Q: How does a nanobody grip a surface where greasy side chains lie among charged ones? That is the problem at this site on a DUF4437 domain-containing protein from Actinomycetota.

The target sequence: MVNLFDTTEWMNVPIPGSSMNVDMHRLDSLESGAASLLVRFPAGWRRDEVGHYQCDEEFIIVKGQLNLSGHVYMPGEYGFVPALGQRFASSVEGETWAVAWFNSRPKWVLDESTDANAHAKILKHSAKMPCVLREATSEMPLLVVGVDSRFSDEVEVVNVEGATWNLDRPSATMVNRERWQ

The starting nanobody: AVQLQASGGGFVQPGGSLRLSCAASGFTLYNFAIGWFRQAPGKEREFVSAIDLFFFEFYYADSVKGRFTISRDNSKNTVYLQMNSLRAEDTATYYCARSQFLFFDQPEDPSNYDVWGQGTQVTVSS

The two are predicted to dock like this:
């Protein structure tokens, strides 16, 4: 179990098109090219550019608030931005922490115009604990928020109240539902 | 103290092989990208290879593709550069470096690297 707020080793990482670097800490990296990381946005962080990544991203806010493409994410809320999902009006309210998952390296691409469907393409879920937020895929392990004894295999678990992260078993052994939905 | 230690250089005949090592102390390599650069006398420093196990990516300069292989042993906190089919133009001082550049795909830019090891000399001569 990793206590997120006890994290002391940070990478200070530039984000394309953003106002400030963010701090990051690796949680897991898979041979598929997928990775999970803890992100700490400094107060005042924003991205004024309109664009997209060529990969999927999921995140759960553990502290602060994230504004993204007309959605507001509070602590415990889950977001999913599919590949090509347009990002706009990105900002945080105060220092903001998230656990993020990428199915491959995020490569930023500018968009020339606003996508009228961008808000609807991006998902938000106010999770009721415990729950399965995403079934395992060939690229990423089962994502469960909270503790669920029905899944004794390896899972990525985020406990927002305790600001902890847990990978009970190697992700490669947990794929009993290989779907991205 | 954060440090990188490059080693394994030496003299070798054309067509020969060497393995360079880059050992890290004071930090965990797995959280960073590691690059190899080289500099021949009177020339600019040039990119050779990089490894990023964060997103599981491997990079090679065109001049070394198919001849050099970058790898990592996390248990020894060490990155390796296996150099095969060496040529006279591979003669240079080889440096390893650390980068925190996760969201920009420019491993060849030395300005993206914040910690540099001392060089190790590779000489390819008959």
């Amino acid at each position: 179990m990793v206590n997120l707020f006890d994290t002391t080793e940070w990478m200070n990482v530039p984000i394309p098109g953003s106002s400030m670097n963010v701090d990051m800490h690796r949680l897991d990296s898979l041979e598929s090219g997928a990775a999970s990381l803890l992100v700490r946005f400094p107060a005042g962080w924003r991205r004024d550019e309109v664009g997209h990544y060529q990969c999927d991203e999921e995140f759960i806010i553990v502290k602060g608030q994230l504004n993204l493409s007309g959605h507001v994410y509070m602590p415990g809320e889950y977001g999913f931005v599919p590949a090509l999902g347009q990002r706009f009006a990105s900002s945080v309210e105060g220092e903001t922490w998230a656990v993020a998952w990428f199915n491959s390296r995020p490569k930023w691409v500018l968009d020339e115009s606003t996508d009228a469907n961008a808000h609807a393409k991006i998902l938000k879920h106010s999770a009721k604990m415990p729950c399965v937020l995403r079934e395992a895929t060939s690229e990423m392990p089962l994502l469960v928020v909270g503790v669920d004894s029905r899944f004794s295999d390896e899972v990525e678990v985020v406990n927002v109240e305790g600001a902890t992260w847990n990978l009970d078993r190697p992700s490669a052994t947990m794929v009993n539902r290989e779907r991205w939905q | 103290a954060v440090q990188l230690q490059a080693s394994g250089g030496g003299f070798v005949q054309p067509g020969g092989s060497l393995r360079l090592s880059c050992a890290a102390s004071g930090f965990t390599l797995y959280n960073f990208a590691i690059g190899w650069f080289r500099q021949a006398p009177g020339k600019e420093r040039e990119f050779v290879s990089a490894i990023d196990l964060f997103f599981f990516e491997f990079y090679y300069a065109d001049s070394v593709k198919g001849r050099f292989t970058i790898s990592r042993d996390n248990s020894k906190n060490t990155v390796y550069l296996q150099m095969n089919s060496l040529r006279a133009e591979d003669t240079a001082t080889y440096y390893c470096a650390r980068s925190q550049f996760l969201f920009f795909d420019q491993p060849e830019d030395p300005s993206n690297y914040d910690v540099w090891g001392q060089g190790t000399q590779v000489t390819v001569s008959s």

A: It has to cover the nonpolar parts while leaving polar groups with partners or water. The structures and binding outcomes here are all computer predictions, not measurements. Numbering runs sequentially along each chain rather than by an antibody scheme. Each candidate is compared with the template, the best design so far.

Q: What do Phe27Arg and Leu102Gln do together?

A: Predicted affinity falls sharply. In the template, Phe27 in CDR1 only grazes target Glu9, while Leu102 in CDR3 rests against target Met11 and Val13. Both become polar, but the candidate has no reliable pose, so the loss cannot be assigned to either.

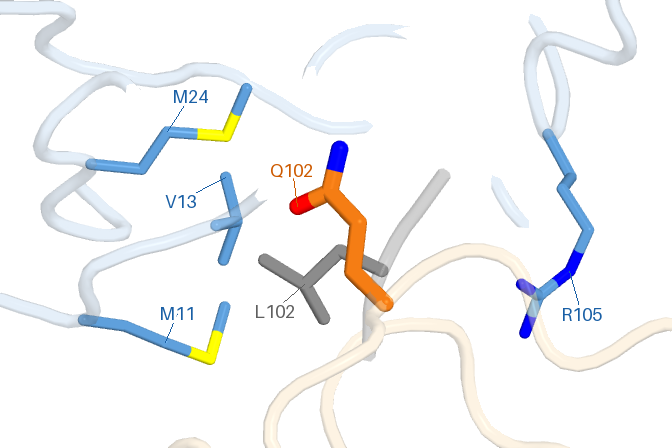
Leu102Gln near target Met11, Val13, Met24 and Arg105, with the old side chain gray, the new one orange and target residues blue. These views use one predicted model apiece and draw its polar contacts as dashes; only those that persist from model to model count as bonds in the text.

Q: And Phe54Gln, in CDR2?

A: It is strongly disfavored by the calculation. Phe54 lies against target Met11, Arg26, Ala35 and Leu37, a largely hydrophobic patch. An amide probably covers it poorly, and no convincing binding mode emerges.

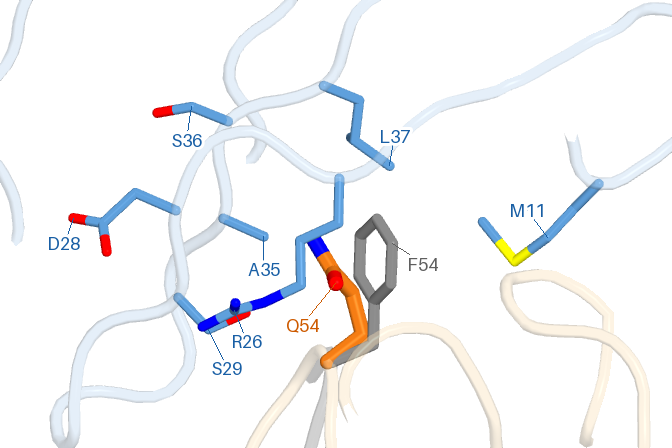
Phe54Gln among target Met11, Arg26, Ala35 and Leu37.

Q: What about Phe104Leu, in CDR3?

A: That comes out far behind in the prediction. The binder's Phe104 only brushes target Arg105, yet the leucine candidate cannot be placed with confidence. The contacts don't explain this.

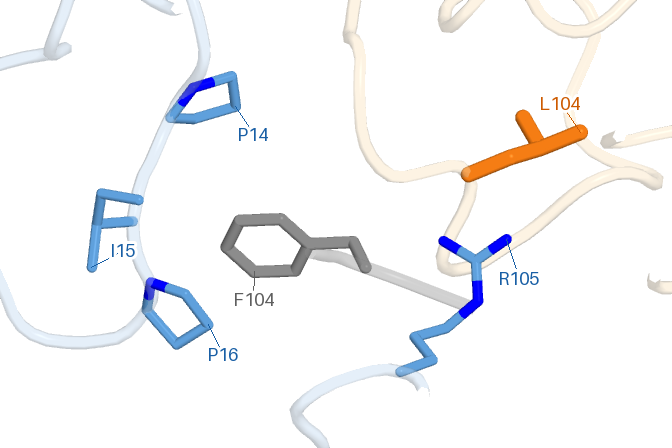
Phe104Leu, laid onto the earlier design's pose, near target Pro14, Ile15, Pro16 and Arg105.

Q: Suppose CDR2 takes Leu53Gln and Phe55Ala?

A: The result is a large predicted loss. Leu53 hardly meets target Ser29, but Phe55 nestles against target Ala35, Ser104, Arg105 and Pro106. Removing that ring is a plausible cause, though the mutations come together and leave no dependable pose.

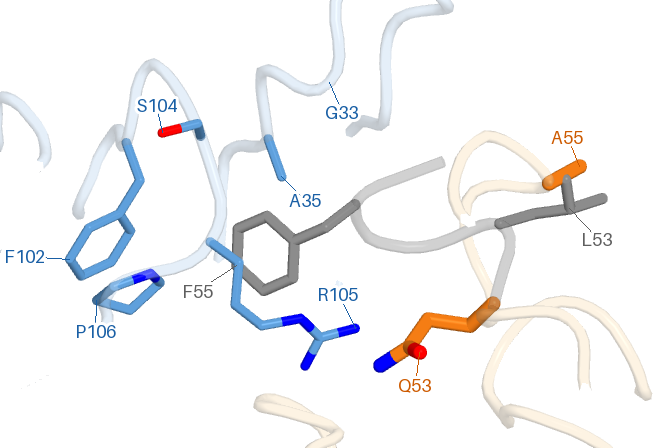
Phe55Ala and Leu53Gln, laid onto the earlier design's pose, near target Ala35, Phe102, Ser104, Arg105 and Pro106.

Q: How does Phe54Ile with Leu102Gly fare?

A: Predicted affinity rises, and both mutations enter the template. Ile54 keeps the packing against target Met11 and Arg26 and the backbone hydrogen bond to Ser29, while giving up Ala35 and Leu37. Gly102 merely skims target Met11, losing leucine's packing and its backbone bond to target Arg105.

Elsewhere, the binder's Thr28 and Asn31 gain hydrogen bonds to target Glu9, and its Phe103 leaves target Ile15 and Pro106. Less bulk may let the loops settle differently, but neither mutation can take sole credit.

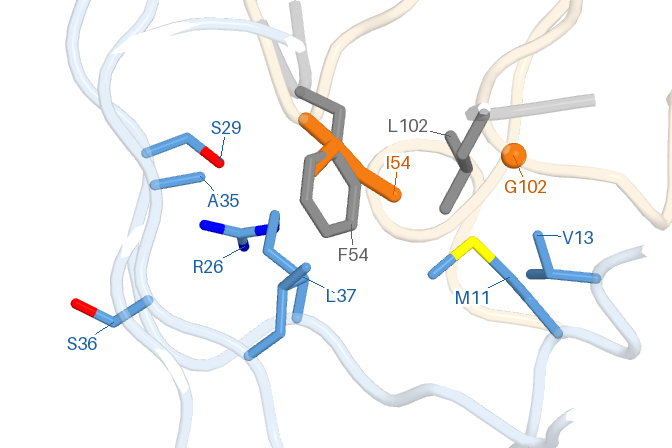
Phe54Ile and Leu102Gly beside target Met11, Val13, Arg26 and Ser29.

Q: What happens with Thr28Ser and Phe104Pro?

A: The prediction is essentially unchanged, so the template stays. Ser28 keeps the backbone hydrogen bond to target Glu9 but loses the side-chain one. Pro104, like the phenylalanine, only grazes target Arg105. In this pose, neither original side chain seems essential.

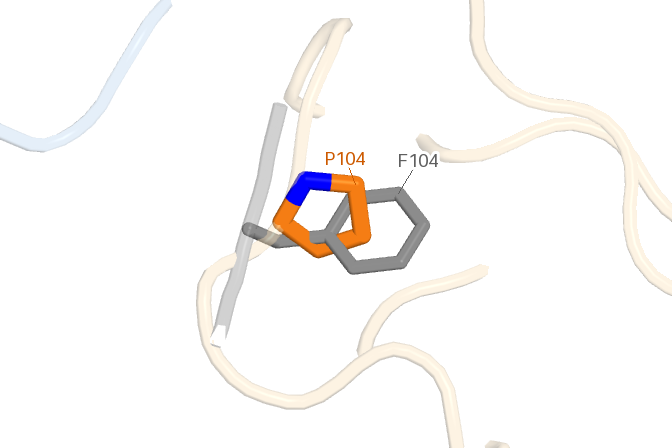
Phe104Pro, with no target residue close enough to draw.

Q: And Phe103Asn, in CDR3?

A: It is expected to reduce affinity. Phe103 presses against target Val13, Met24 and Arg105, whereas asparagine lies against Pro14 instead. The binder's Leu53 also loses its backbone bond to target Ser29. Uncovering hydrophobic surface probably contributes.

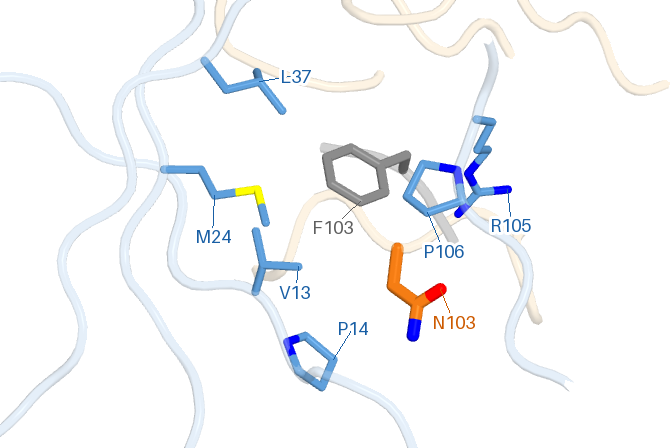
Phe103Asn with target Val13, Pro14, Met24 and Arg105.

Q: What does Phe56Ile do in CDR2?

A: It comes out behind in the prediction. The ring spans target Ser29, Leu30 and Glu31, while isoleucine reaches only Ser29. Both are hydrophobic, so reach and shape appear to matter here.

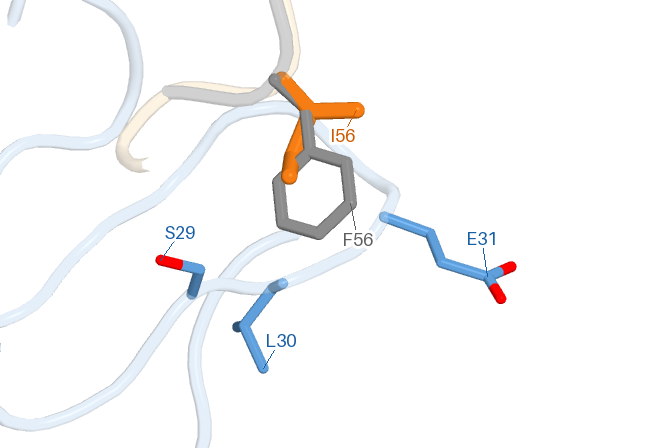
Phe56Ile beside target Ser29, Leu30 and Glu31.

Q: What if Phe101Ser accompanies Phe103Asn?

A: The pair is disfavored by the calculation. Phe101's packing against target Pro14 gives way to glancing contacts, and Asn103 again trades target Val13, Met24 and Arg105 for Pro14. Salt bridges appear from binder Asp52 to target Arg105 and from framework Arg72 to target Glu31, but apparently don't make up for the missing rings.

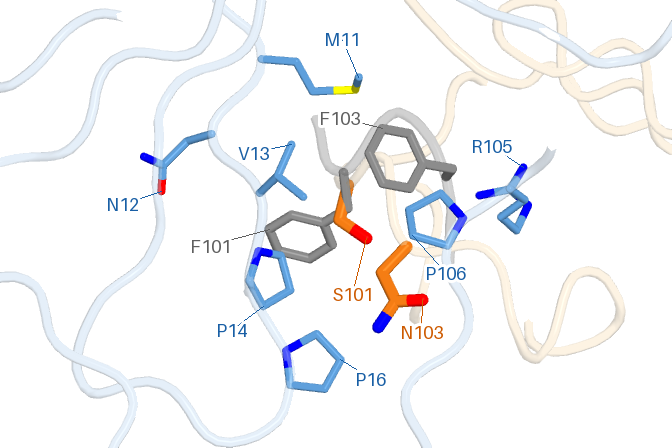
Phe101Ser and Phe103Asn near target Met11, Asn12, Val13, Pro14 and Arg105.

Q: How about Thr28Ser with Gln100Asp?

A: Predicted affinity falls. Gln100 in CDR3 shares a backbone-to-backbone hydrogen bond with target Asn12. Aspartate uses its side chain for that bond instead and lies against target Met11, an awkward neighbor for a charge. Ser28 loses a bond to target Glu9, and binder Phe101 leaves target Pro14, although new contacts form with target Arg105 and Ile15. Since Thr28Ser is tolerated in another pair, Gln100Asp is the likelier cause, though it isn't isolated.

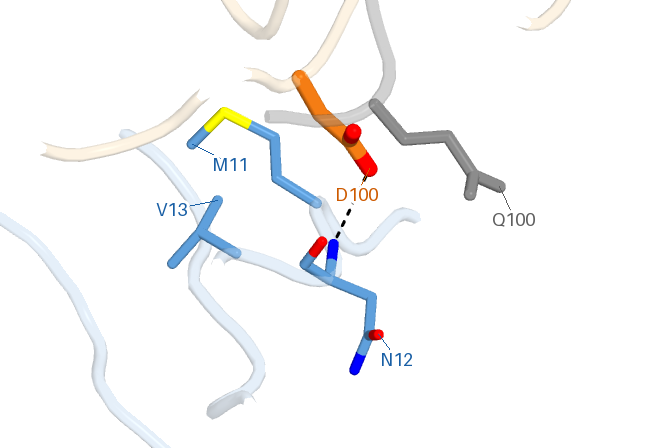
Gln100Asp alongside target Met11, Asn12 and Val13.

Q: What comes of Leu53Gly?

A: A large predicted gain, and this candidate becomes the template. The backbones of binder residues 53 and 54 switch their hydrogen bonds from target Ser29 to Arg26, and Asp52's backbone joins them. Asp52 also gains a salt bridge to target Arg105, while binder Phe101 loses target Pro14. Glycine has no side chain and allows unusual backbone angles, which may let CDR2 curl around Arg26.

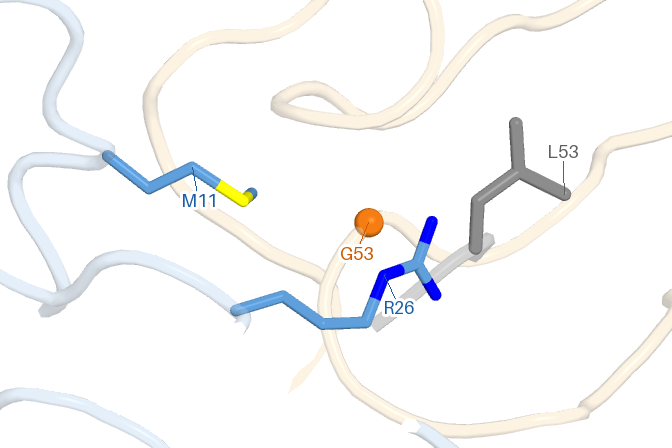
Leu53Gly near target Met11 and Arg26, with the old binder laid onto the new pose.

Q: And Gly53Asn together with Phe104Pro?

A: This candidate comes out far behind in the prediction. The backbone of binder residues 52 to 54 releases target Arg26, and 53 and 54 return to Ser29. Proline also loses the contact that Phe104 now makes with target Val13. Either change could matter, and a new bond from binder Asn31 to target Arg26 doesn't rescue the pair.

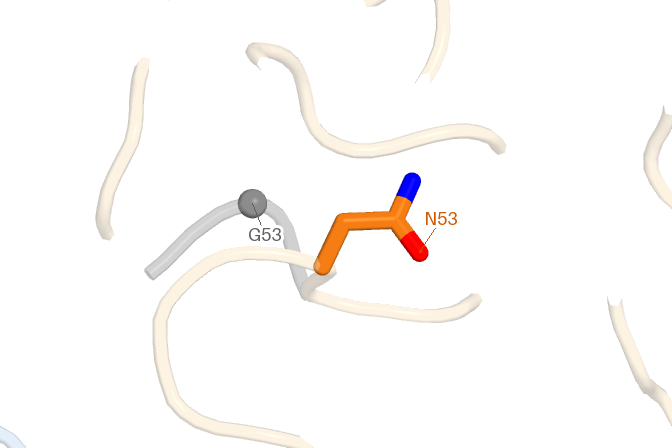
Gly53Asn, with the old binder laid onto the new pose and no target residue near enough to draw.

Q: What about Phe27Tyr and Phe55Met?

A: They are expected to reduce affinity greatly. Phe27 scarcely reaches target Glu9, whereas Phe55 fits against target Ala35, Phe102, Ser104, Arg105 and Pro106. Flexible methionine may be a poor substitute for a flat ring, but with two mutations and no trustworthy pose, that remains an inference.

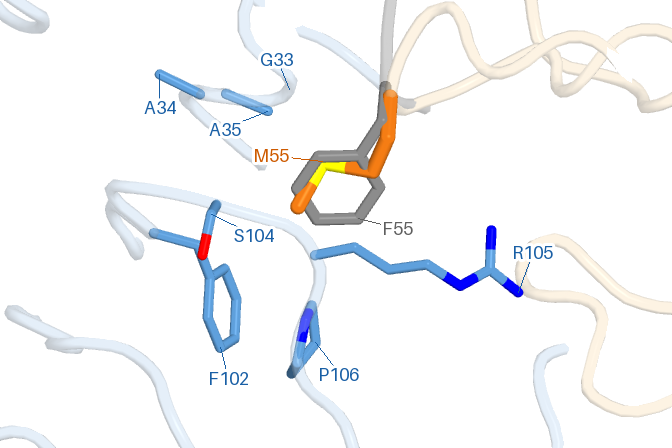
Phe55Met among target Ala35, Phe102, Ser104, Arg105 and Pro106.

Q: How do Asp52Pro and Phe103Gly fare?

A: The calculation strongly disfavors them. Proline loses Asp52's salt bridge to target Arg105 and its backbone bond to Arg26, and binder Phe55 slips off target Ala35 and Ser104. Binder position 103 has no stable contact before or after, so the evidence points toward a disturbed CDR2 without proving it.

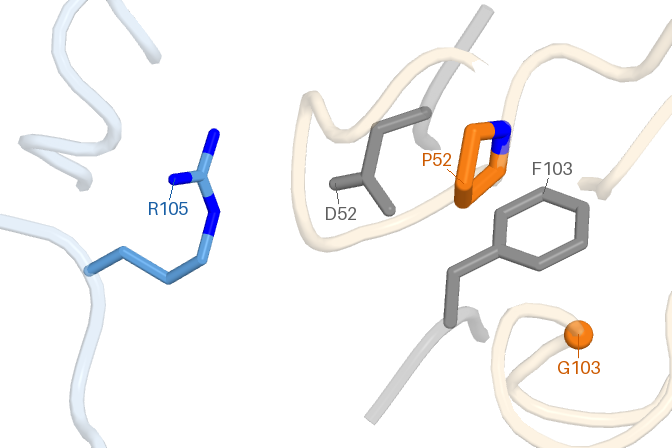
Asp52Pro and Phe103Gly with target Arg105.

Q: What does Phe103Asn alone do on this template?

A: Predicted affinity holds about level, and the template keeps phenylalanine. The ring no longer has a steady contact to lose, and asparagine just brushes target Val13, which probably explains why the earlier penalty disappears. Binder Asp52 loses its backbone bond to target Arg26, suggesting that this one bond is dispensable.

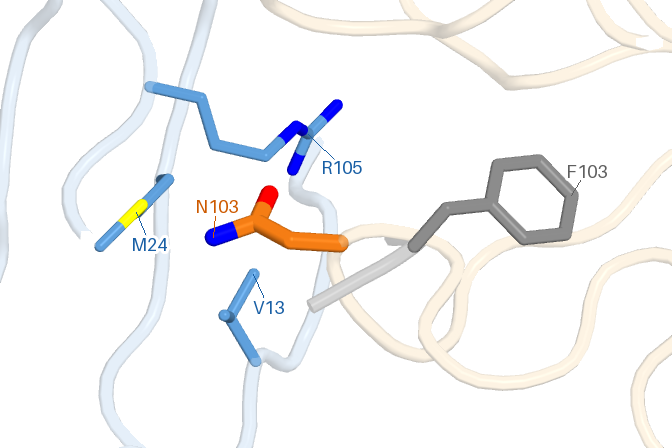
Phe103Asn near target Val13, Met24 and Arg105.

Q: And Gly53Ser?

A: Predicted affinity falls steeply. Serine makes only faint contact with target Met11, Arg26 and Ser29. The backbone bonds from binder residues 52 to 54 to target Arg26 vanish, along with Asp52's salt bridge. Leucine also does much worse than glycine, so even a small side chain seems to obstruct this loop shape.

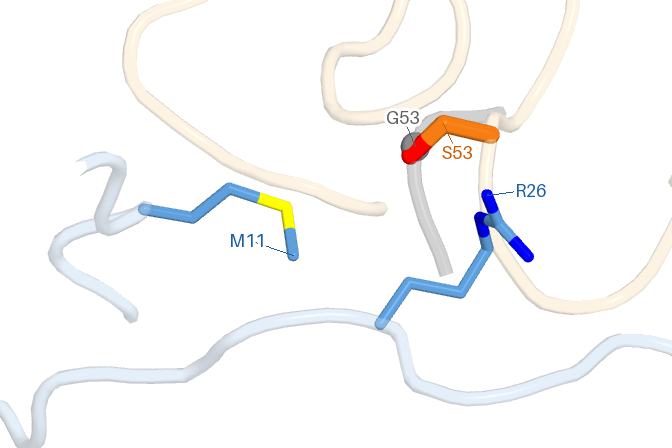
Gly53Ser beside target Met11 and Arg26.

Q: What happens with Phe55Leu and Ser99Gly?

A: They bring a large predicted loss. Ser99 in CDR3 only skims target Met11, while Phe55 fills the space by target Ala35, Phe102 and Pro106. Leucine may fit there poorly, or glycine may loosen CDR3; the pose is too uncertain to tell.

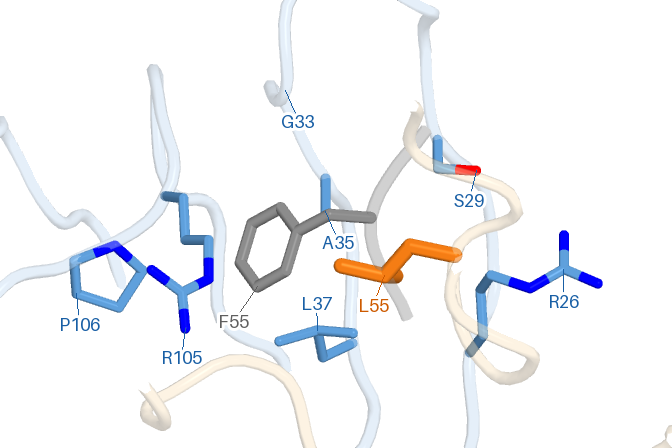
Phe55Leu near target Ala35, Leu37, Arg105 and Pro106.

Q: Which design is best overall?

A: The one carrying Leu53Gly, Phe54Ile and Leu102Gly. It comes out far ahead of the start in the prediction, with a confidently modelled interface.

Its sequence: AVQLQASGGGFVQPGGSLRLSCAASGFTLYNFAIGWFRQAPGKEREFVSAIDGIFFEFYYADSVKGRFTISRDNSKNTVYLQMNSLRAEDTATYYCARSQFGFFDQPEDPSNYDVWGQGTQVTVSS

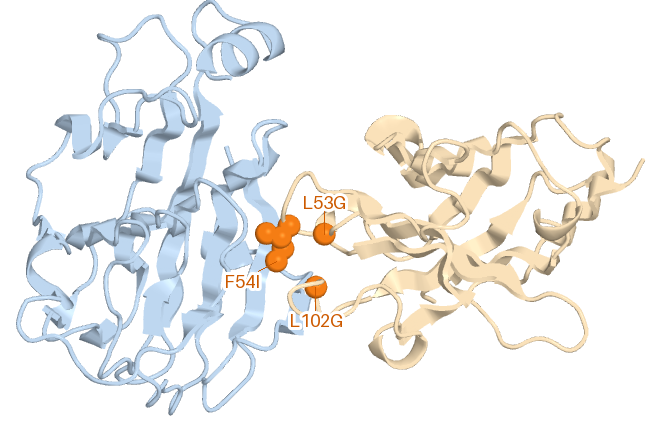
The whole final complex, with the target pale blue, the binder pale orange and the side chains that differ from the start as orange spheres.

Q: So what does this target want from a binder?

A: The predictions favor an interface centered on CDR2. Glycine at 53 appears to let the backbone engage target Arg26. Position 54 suits a hydrophobic side chain, with isoleucine covering target Met11, Met24 and Leu37. Phenylalanine is preferred at 56 and probably at 55, where every replacement comes with a second mutation. The binder's acidic Asp52 and Glu57 pair with target Arg105, which Tyr59 also hydrogen-bonds.

Around that core, the binder's polar Thr28 and Asn31 bond to target Glu9, and its aromatic Tyr30, Phe32 and Phe104 cover target Arg26, Met11 and Val13 respectively. Binder Gln100 pairs backbones with target Asn12.

The predictions argue against a side chain at 53, a polar residue at 54 and loss of the CDR2 rings, and more tentatively against proline at 52 or aspartate at 100. They also favor judging each mutation in its current pose, since replacing Phe103 is costly on one template and neutral on another.